# Minibinder variants against a Shewanella phosphate-binding protein

A surface that mixes charged and greasy side chains poses a double problem: a binder has to cover the nonpolar parts while compensating any polar group it takes out of water. The site considered here, on the phosphate ABC transporter substrate-binding protein from Shewanella, is such a surface, built from helical segments and loops. All statements about binding below rest on computed structures and computed assessments of the interface, not on experiments.

Target sequence: MKYLIGLLTLILTLPLRAEGDLLVVVSRESHVESLTKSEVVDLFMGRYVNFPNGDKAKVFDLAPKSELKGLFYQKLVNRTEAQINAYWARLLFSGRNTPPKETESADQLIHELLSSRHGIGYISSQDLTNSLKVVYRFEAL

Starting minibinder, 94 residues: MTERERTIARNRQYYGGYARQKGIPAEEVEALSEEELLALLRGAFAELASEFDSIEDARAEFRKEASQHPEEYDPDVEAEFEEFLADMAEVLAQ

A model of the two together, with the target as the first chain:
Amino acid sequence: MKYLIGLLTLILTLPLRAEGDLLVVVSRESHVESLTKSEVVDLFMGRYVNFPNGDKAKVFDLAPKSELKGLFYQKLVNRTEAQINAYWARLLFSGRNTPPKETESADQLIHELLSSRHGIGYISSQDLTNSLKVVYRFEAL
Amino acid sequence: MTERERTIARNRQYYGGYARQKGIPAEEVEALSEEELLALLRGAFAELASEFDSIEDARAEFRKEASQHPEEYDPDVEAEFEEFLADMAEVLAQ
């Protein structure tokens, strides 16, 4: 009984420490197998509209102010979400580029990726399924 | 071209970028009267302004971004952004 109670307490506290890796993913049906960090940057910052293999890319983003979105841009380009918003405000309203398509949740992002063989997005490794393929992996925090 | 005409052209460009993100056809944007354009643009700028605590905060974030990534920003880009903020403030005040 003493060890069972201690085990339950440890289990209840561990989920906060079991944060997964940040993964850049495509559909398993995609012909893209891997990307460099700079290729991921080029797509998510709108510098290129095609994958290196020439296929047109459809870039998806998470909802504003989500924790994973903030972490993603910090690790990818060393920018806060506020800086990313300023970056895209300039490009969007100047008529130059369109920002990544926002999704309401990780579940919607995954749904969009499975519906589009040219989609790219990012998730926690805890959301990884056999229908997705990891093309870039950030180091853990 | 008069300054007023340049301002209208910039405002049409601004709404055109927003409209493209929303899937609104370019020919629909081109058909807007000046009055219709300004009303729609004010709504779009109100939406953008809600992403910042204030216009001054938006300016501060842009200057921070430009100073940290000078390879992506040159003097013309900073002047263009200041012009954009002034146009946004004027449209929102109407």

Each step applies script-chosen mutations to the current lead, meaning the best design so far, and ranks the variant against it. Mutations are always in the binder. The starting design cannot be placed on the target with confidence, so its contacts are unknown.

## Step 1: F45→M/E61→W

Methionine replaces an aromatic ring in helix 3, and tryptophan replaces an acid in helix 4. With this pair, predicted binding comes out weaker than for the current lead. The variant has no reliable placement either. The bulky indole may be hard to accommodate, but either mutation could be responsible.

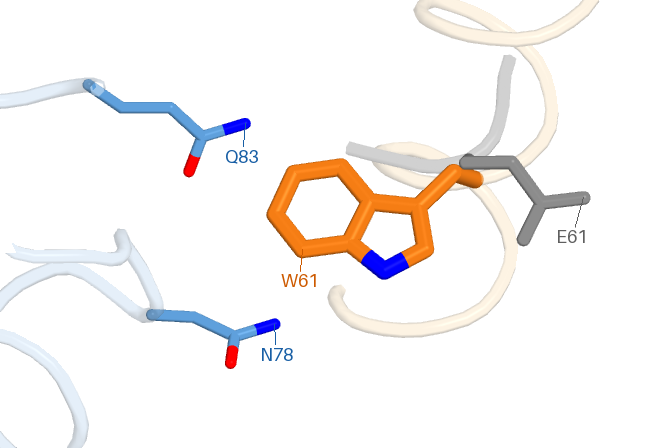
E61→W near target N78 and Q83, with the old binder laid onto the new pose, the old side chain gray, the new one orange and target residues blue. Only one of the repeated predictions is pictured each time, with dashes for its possible hydrogen bonds; some don't hold up in repeat predictions, and the text doesn't count them.

## Step 2: E61→Q/H69→Y

Position 61 loses its charge but keeps its length, while a loop histidine becomes tyrosine. I'd call the pair a predicted loser for binding the target. No trustworthy contacts explain this, though neutralizing position 61 is evidently not enough when Y69 comes with it.

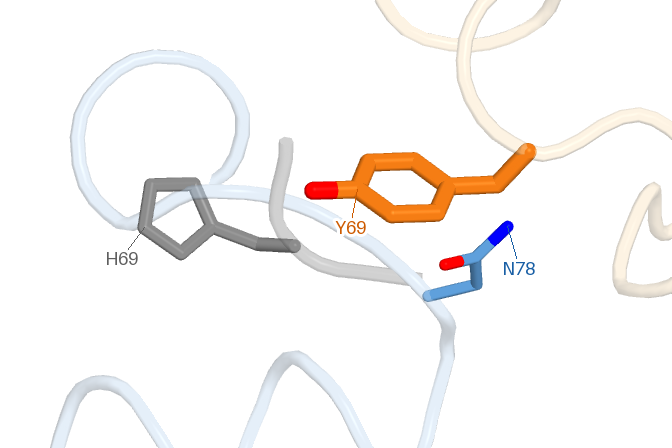
H69→Y near target N78, with the old binder overlaid on the new pose.

## Step 3: F52→V/E72→K

One loop residue shrinks from phenylalanine to valine, and another reverses its charge. Modelled binding suffers. The docking remains uncertain, but a lysine could be repelled by this arginine-rich site, and valine offers less surface to bury.

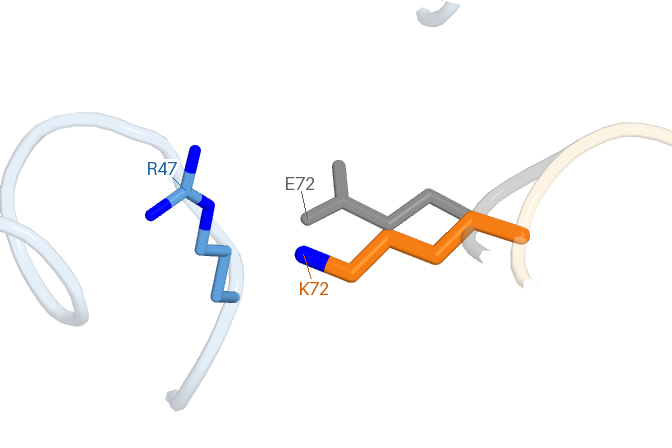
E72→K near target R47, with the old binder superposed on the new pose.

## Step 4: Y18→F/F45→N

Y18 in helix 1 loses its hydroxyl, and F45 becomes a small polar amide. With these mutations, binding is computed to be weaker than for the current lead. Asparagine is a poor helix former and a poor substitute for a nonpolar ring, which may matter, although its effect cannot be separated from that of the missing hydroxyl.

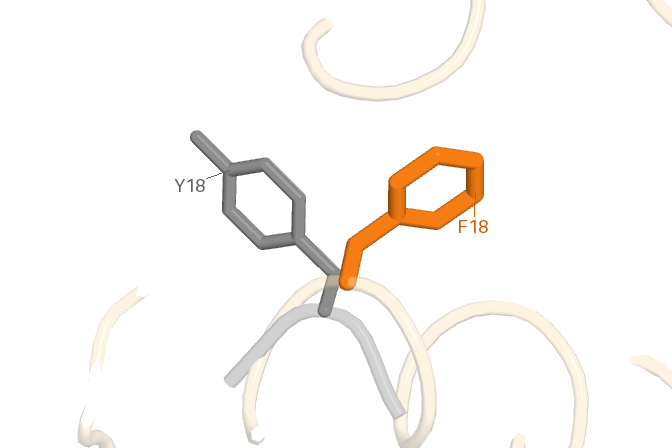
Y18→F, with the old binder laid onto the new pose and no target residue near enough to draw.

## Step 5: Q68→E

An amide in helix 4 becomes an acid of nearly the same shape. I'd call this neutral for predicted binding, and it is not kept. The binder still has no settled position, so simply adding negative charge against a basic site seems insufficient.

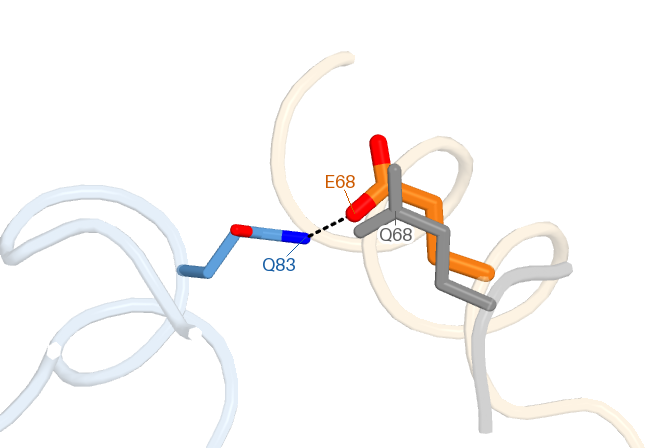
Q68→E beside target Q83.

## Step 6: F52→E

The loop phenylalanine now changes alone, to glutamate. Expected binding suffers. There are no dependable contacts to consult, but both this result and the valine variant of step 3 fit a preference for a large nonpolar side chain here.

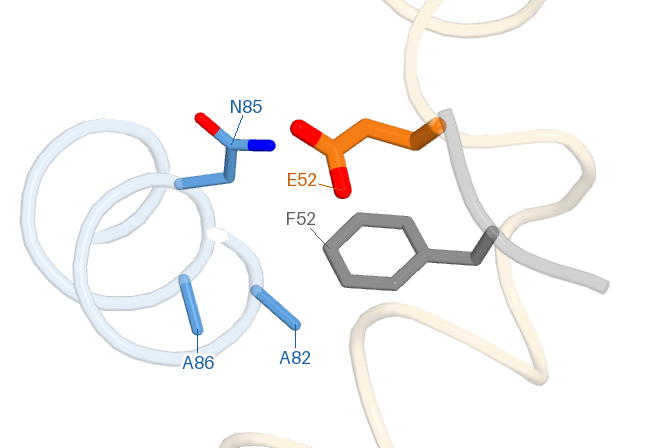
F52→E beside target A82, N85 and A86.

## Step 7: F45→V/Y73→T

Two aromatics, in helix 3 and a loop, give way to small branched residues. With both changes, predicted binding comes out about equal to that of the current lead, which stays. Neither ring appears essential at this stage, although a poorly placed binder may reveal little about what its side chains can do.

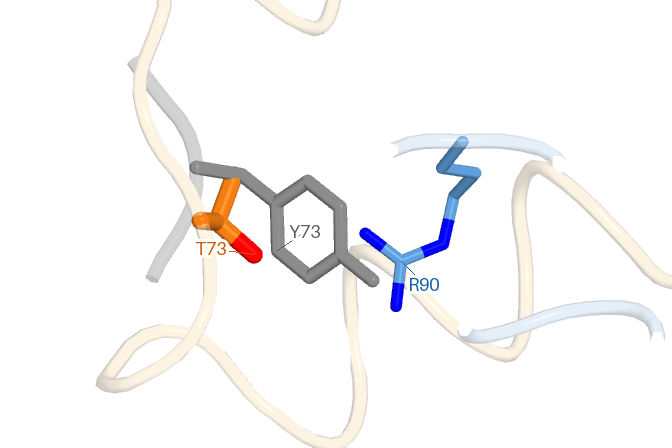
Y73→T near target R90, with the old binder overlaid on the new pose.

## Step 8: E65→W

A glutamate in helix 4 becomes tryptophan. I'd call this a loser for modelled binding. The geometry is too uncertain to show why; the cost could come from added bulk or from losing an acid that complements the target's positive charge.

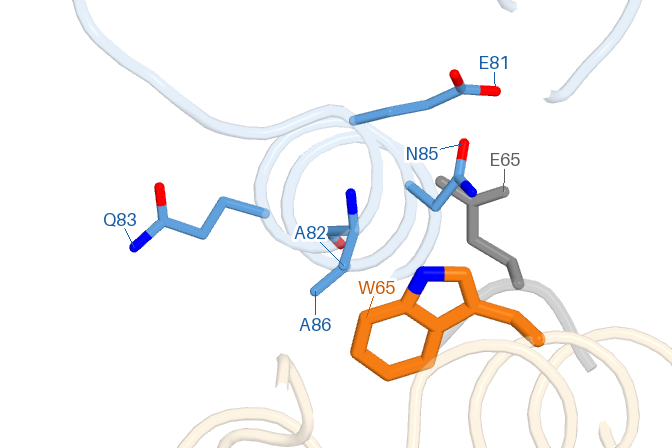
E65→W near target E81, A82, Q83, N85 and A86, with the old binder superposed on the new pose.

## Step 9: F62→H

A phenylalanine in helix 4 is exchanged for a smaller, more polar ring. Here predicted binding suffers. Histidine may weaken nonpolar packing within the binder or against the target, and without a credible complex the two cannot be told apart.

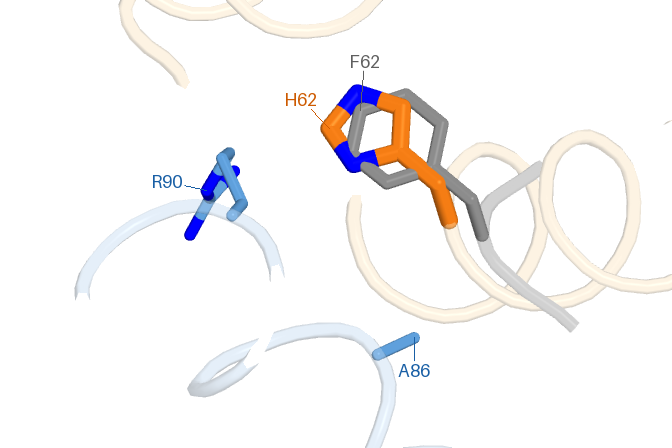
F62→H beside target A86 and R90.

## Step 10: Y73→L/F84→T

The loop tyrosine becomes leucine, and a helix 5 phenylalanine becomes threonine. With this pair, computed binding is roughly level with the current lead, and neither mutation is kept. Placement is still unresolved. As in step 7, a variant lacking the ring at position 73 shows no clear net cost.

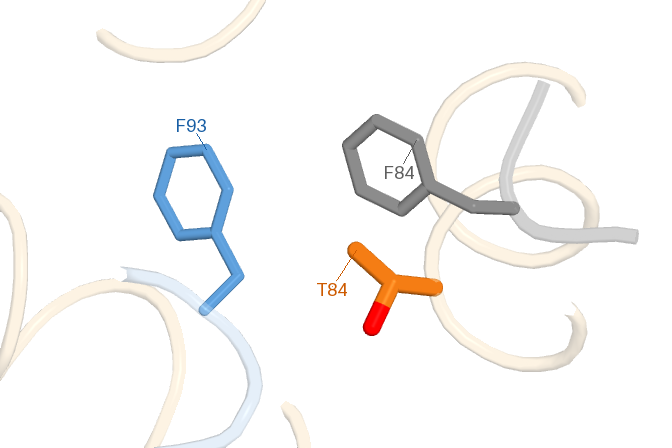
F84→T beside target F93.

## Step 11: Y14→T/H69→R

Helix 1 gives up a tyrosine for threonine, and the loop histidine becomes arginine. I'd expect this pair to be a loser for binding the target. Lost aromatic surface and repulsion from target arginines are both plausible causes, with no firm contacts to support either.

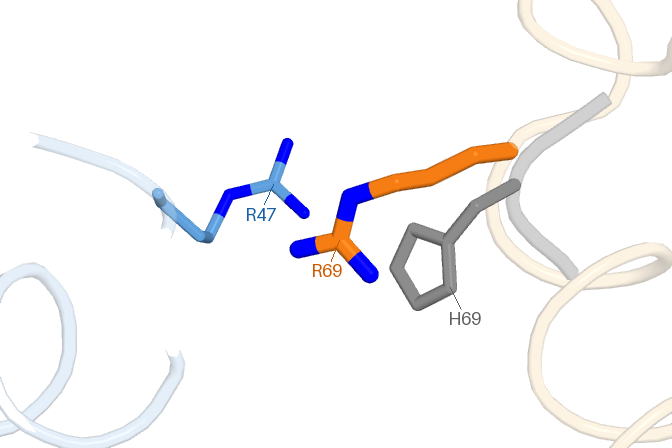
H69→R near target R47, with the old binder laid onto the new pose.

## Step 12: Y18→F/Q68→Y

Y18 again loses its hydroxyl, this time alongside a new aromatic in helix 4. Modelled binding suffers, and the pose remains doubtful. Both variants carrying F18 fall behind, which hints that the hydroxyl is useful, but each includes a second mutation.

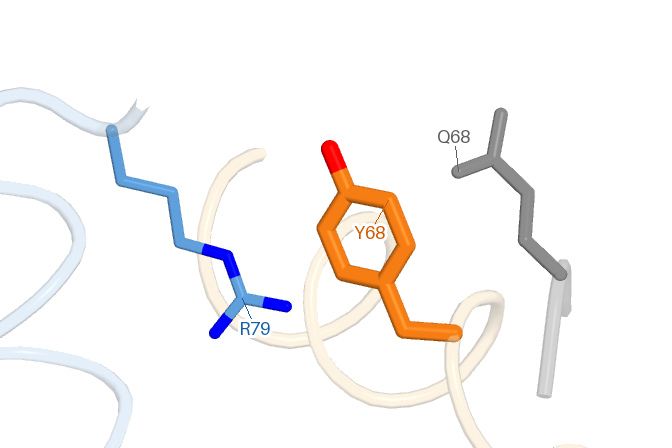
Q68→Y near target R79, with the old binder overlaid on the new pose.

## Step 13: E61→A

The glutamate at position 61 in helix 4, whose partners are unknown, is cut back to a methyl group. With E61→A, predicted binding comes out far stronger than for the current lead, and the variant takes its place.

The complex is now modelled with confidence, and binder A61 rests against target A82. The likely reason is fit: a small side chain lets helix 4 approach the target helix closely. That reading also suits the tryptophan and glutamine variants, which remove the charge but leave a large side chain.

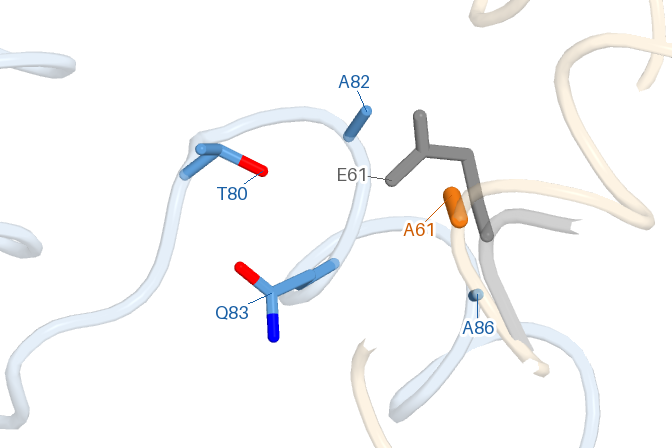
E61→A among target T80, A82, Q83 and A86.

## Step 14: Q21→Y/V77→D

In the current lead, Q21 of helix 1 lies against target L92 and T98, hydrogen bonding to T98 and to the backbone of N97 and T98. Binder V77, in helix 5, touches target R90. I'd call the pair a predicted winner for binding the target, and both mutations carry forward.

Binder Y21 gives up the glutamine's hydrogen bonds, but it keeps the packing, extends it to target P99 and hydrogen bonds to the backbone of target P100. Binder D77 forms a salt bridge with target R90. Elsewhere, binder Y73 now meets that arginine, while binder H69 loses its hydrogen bond to target R79. Broader coverage of the target loop and better charge pairing could each account for the gain.

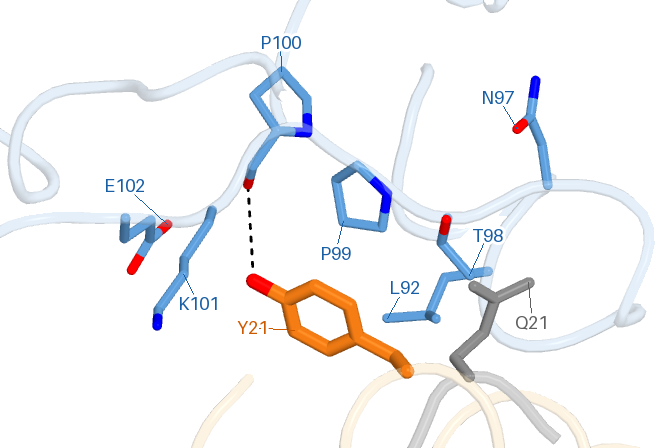
Q21→Y beside target L92 and the stretch from N97 to E102.

## Step 15: A58→I/E65→D

Both positions lie in helix 4. Binder A58 only grazes target A86, whereas binder E65 contacts target R79 and Q83, with a salt bridge to the first and a hydrogen bond to the second. Predicted binding improves, and this variant becomes the current lead.

The direct contacts do not explain why: I58 is just as marginal, and D65 keeps the same partners. The shorter acid or larger hydrophobe may shift how the binder sits. Binder D77 now packs against target R90 and adds a salt bridge to target R96, and the backbone of binder S50 hydrogen bonds to target K65. In exchange, binder Q13 loses a hydrogen bond to the backbone of target S94, and binder F62 leaves target A86.

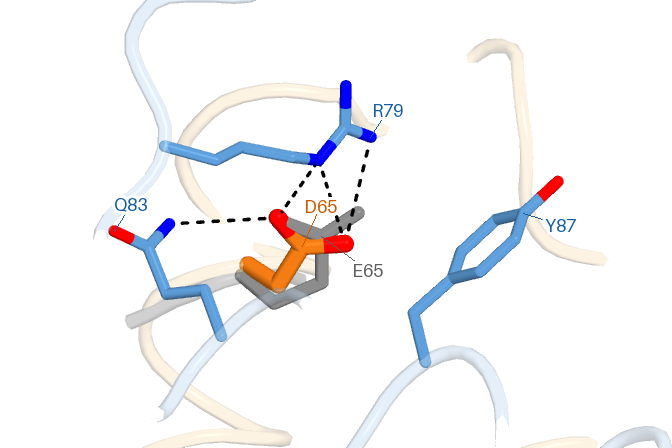
E65→D beside target R79, Q83 and Y87.

## Step 16: A61→S/E72→D

Binder A61 sits against target A82, and the binder's loop residue E72 forms salt bridges with target R47 and R79. With these mutations, computed binding comes out stronger than for the current lead, and both are kept.

Binder S61 is still small and still touches target A82. Binder D72 retains both salt bridges, adds packing against target Y87 and hydrogen bonds through its backbone to target R90. Binder A44 gains contact with target F93, while the bond from binder S50 to target K65 disappears. The shorter acid may draw its loop closer to the target, though neither mutation is tested alone.

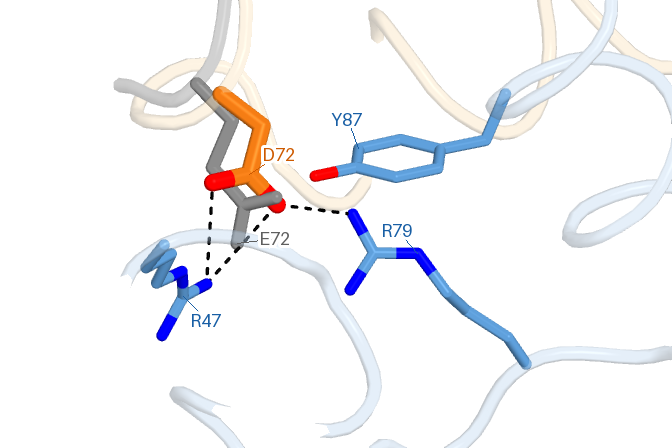
E72→D beside target R47, R79 and Y87.

## Q21→Y/A58→I/E61→S/E65→D/E72→D/V77→D

The step 16 variant is the best overall. It has a confidently modelled interface and is predicted to bind far better than the start.

Final sequence: MTERERTIARNRQYYGGYARYKGIPAEEVEALSEEELLALLRGAFAELASEFDSIEDIRASFRKDASQHPEDYDPDDEAEFEEFLADMAEVLAQ

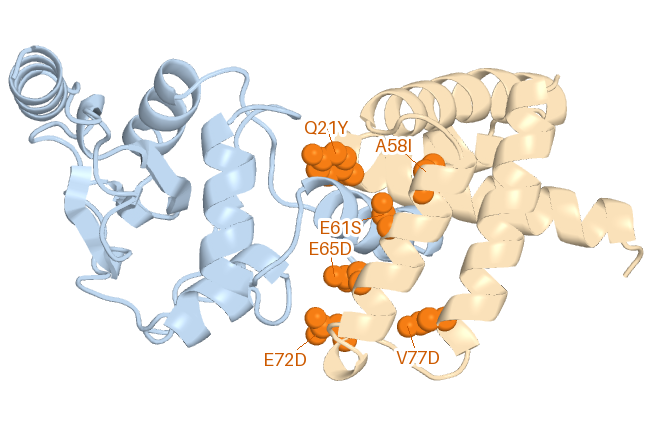
The whole final complex, with the target pale blue, the binder pale orange and side chains that differ from the start as orange spheres.

## What this target wants from a binder

The predictions most clearly favor a small residue, alanine or serine, at binder position 61, facing target A82. E61→A is the only gain traced to a single mutation.

They also favor acids placed directly opposite the target's arginines. Binder D65 pairs with target R79, binder D72 with target R47 and R79, binder D77 with target R90 and R96, and binder E80 with target R96. The three aspartates each arrive with another mutation, so their individual worth is inferred.

The nonpolar part of the modelled interface centers on target F93, which is surrounded by binder Y14, Y18, A44, F45, L48 and F84. Binder F52 covers target A82, N85 and A86, binder F62, Y73 and F81 lie against target R90, and binder Y21 reaches target L92, T98 and P99. Aromatic or other nonpolar side chains suit these positions in the model, although early variants lose the rings at 45, 73 and 84 with little net change.

The predictions argue against polar replacements for binder F52 and F62 and against tryptophan at 65. More tentatively, since the evidence comes from paired mutations, they disfavor long or bulky side chains at 61 and positive charges at 69 or 72.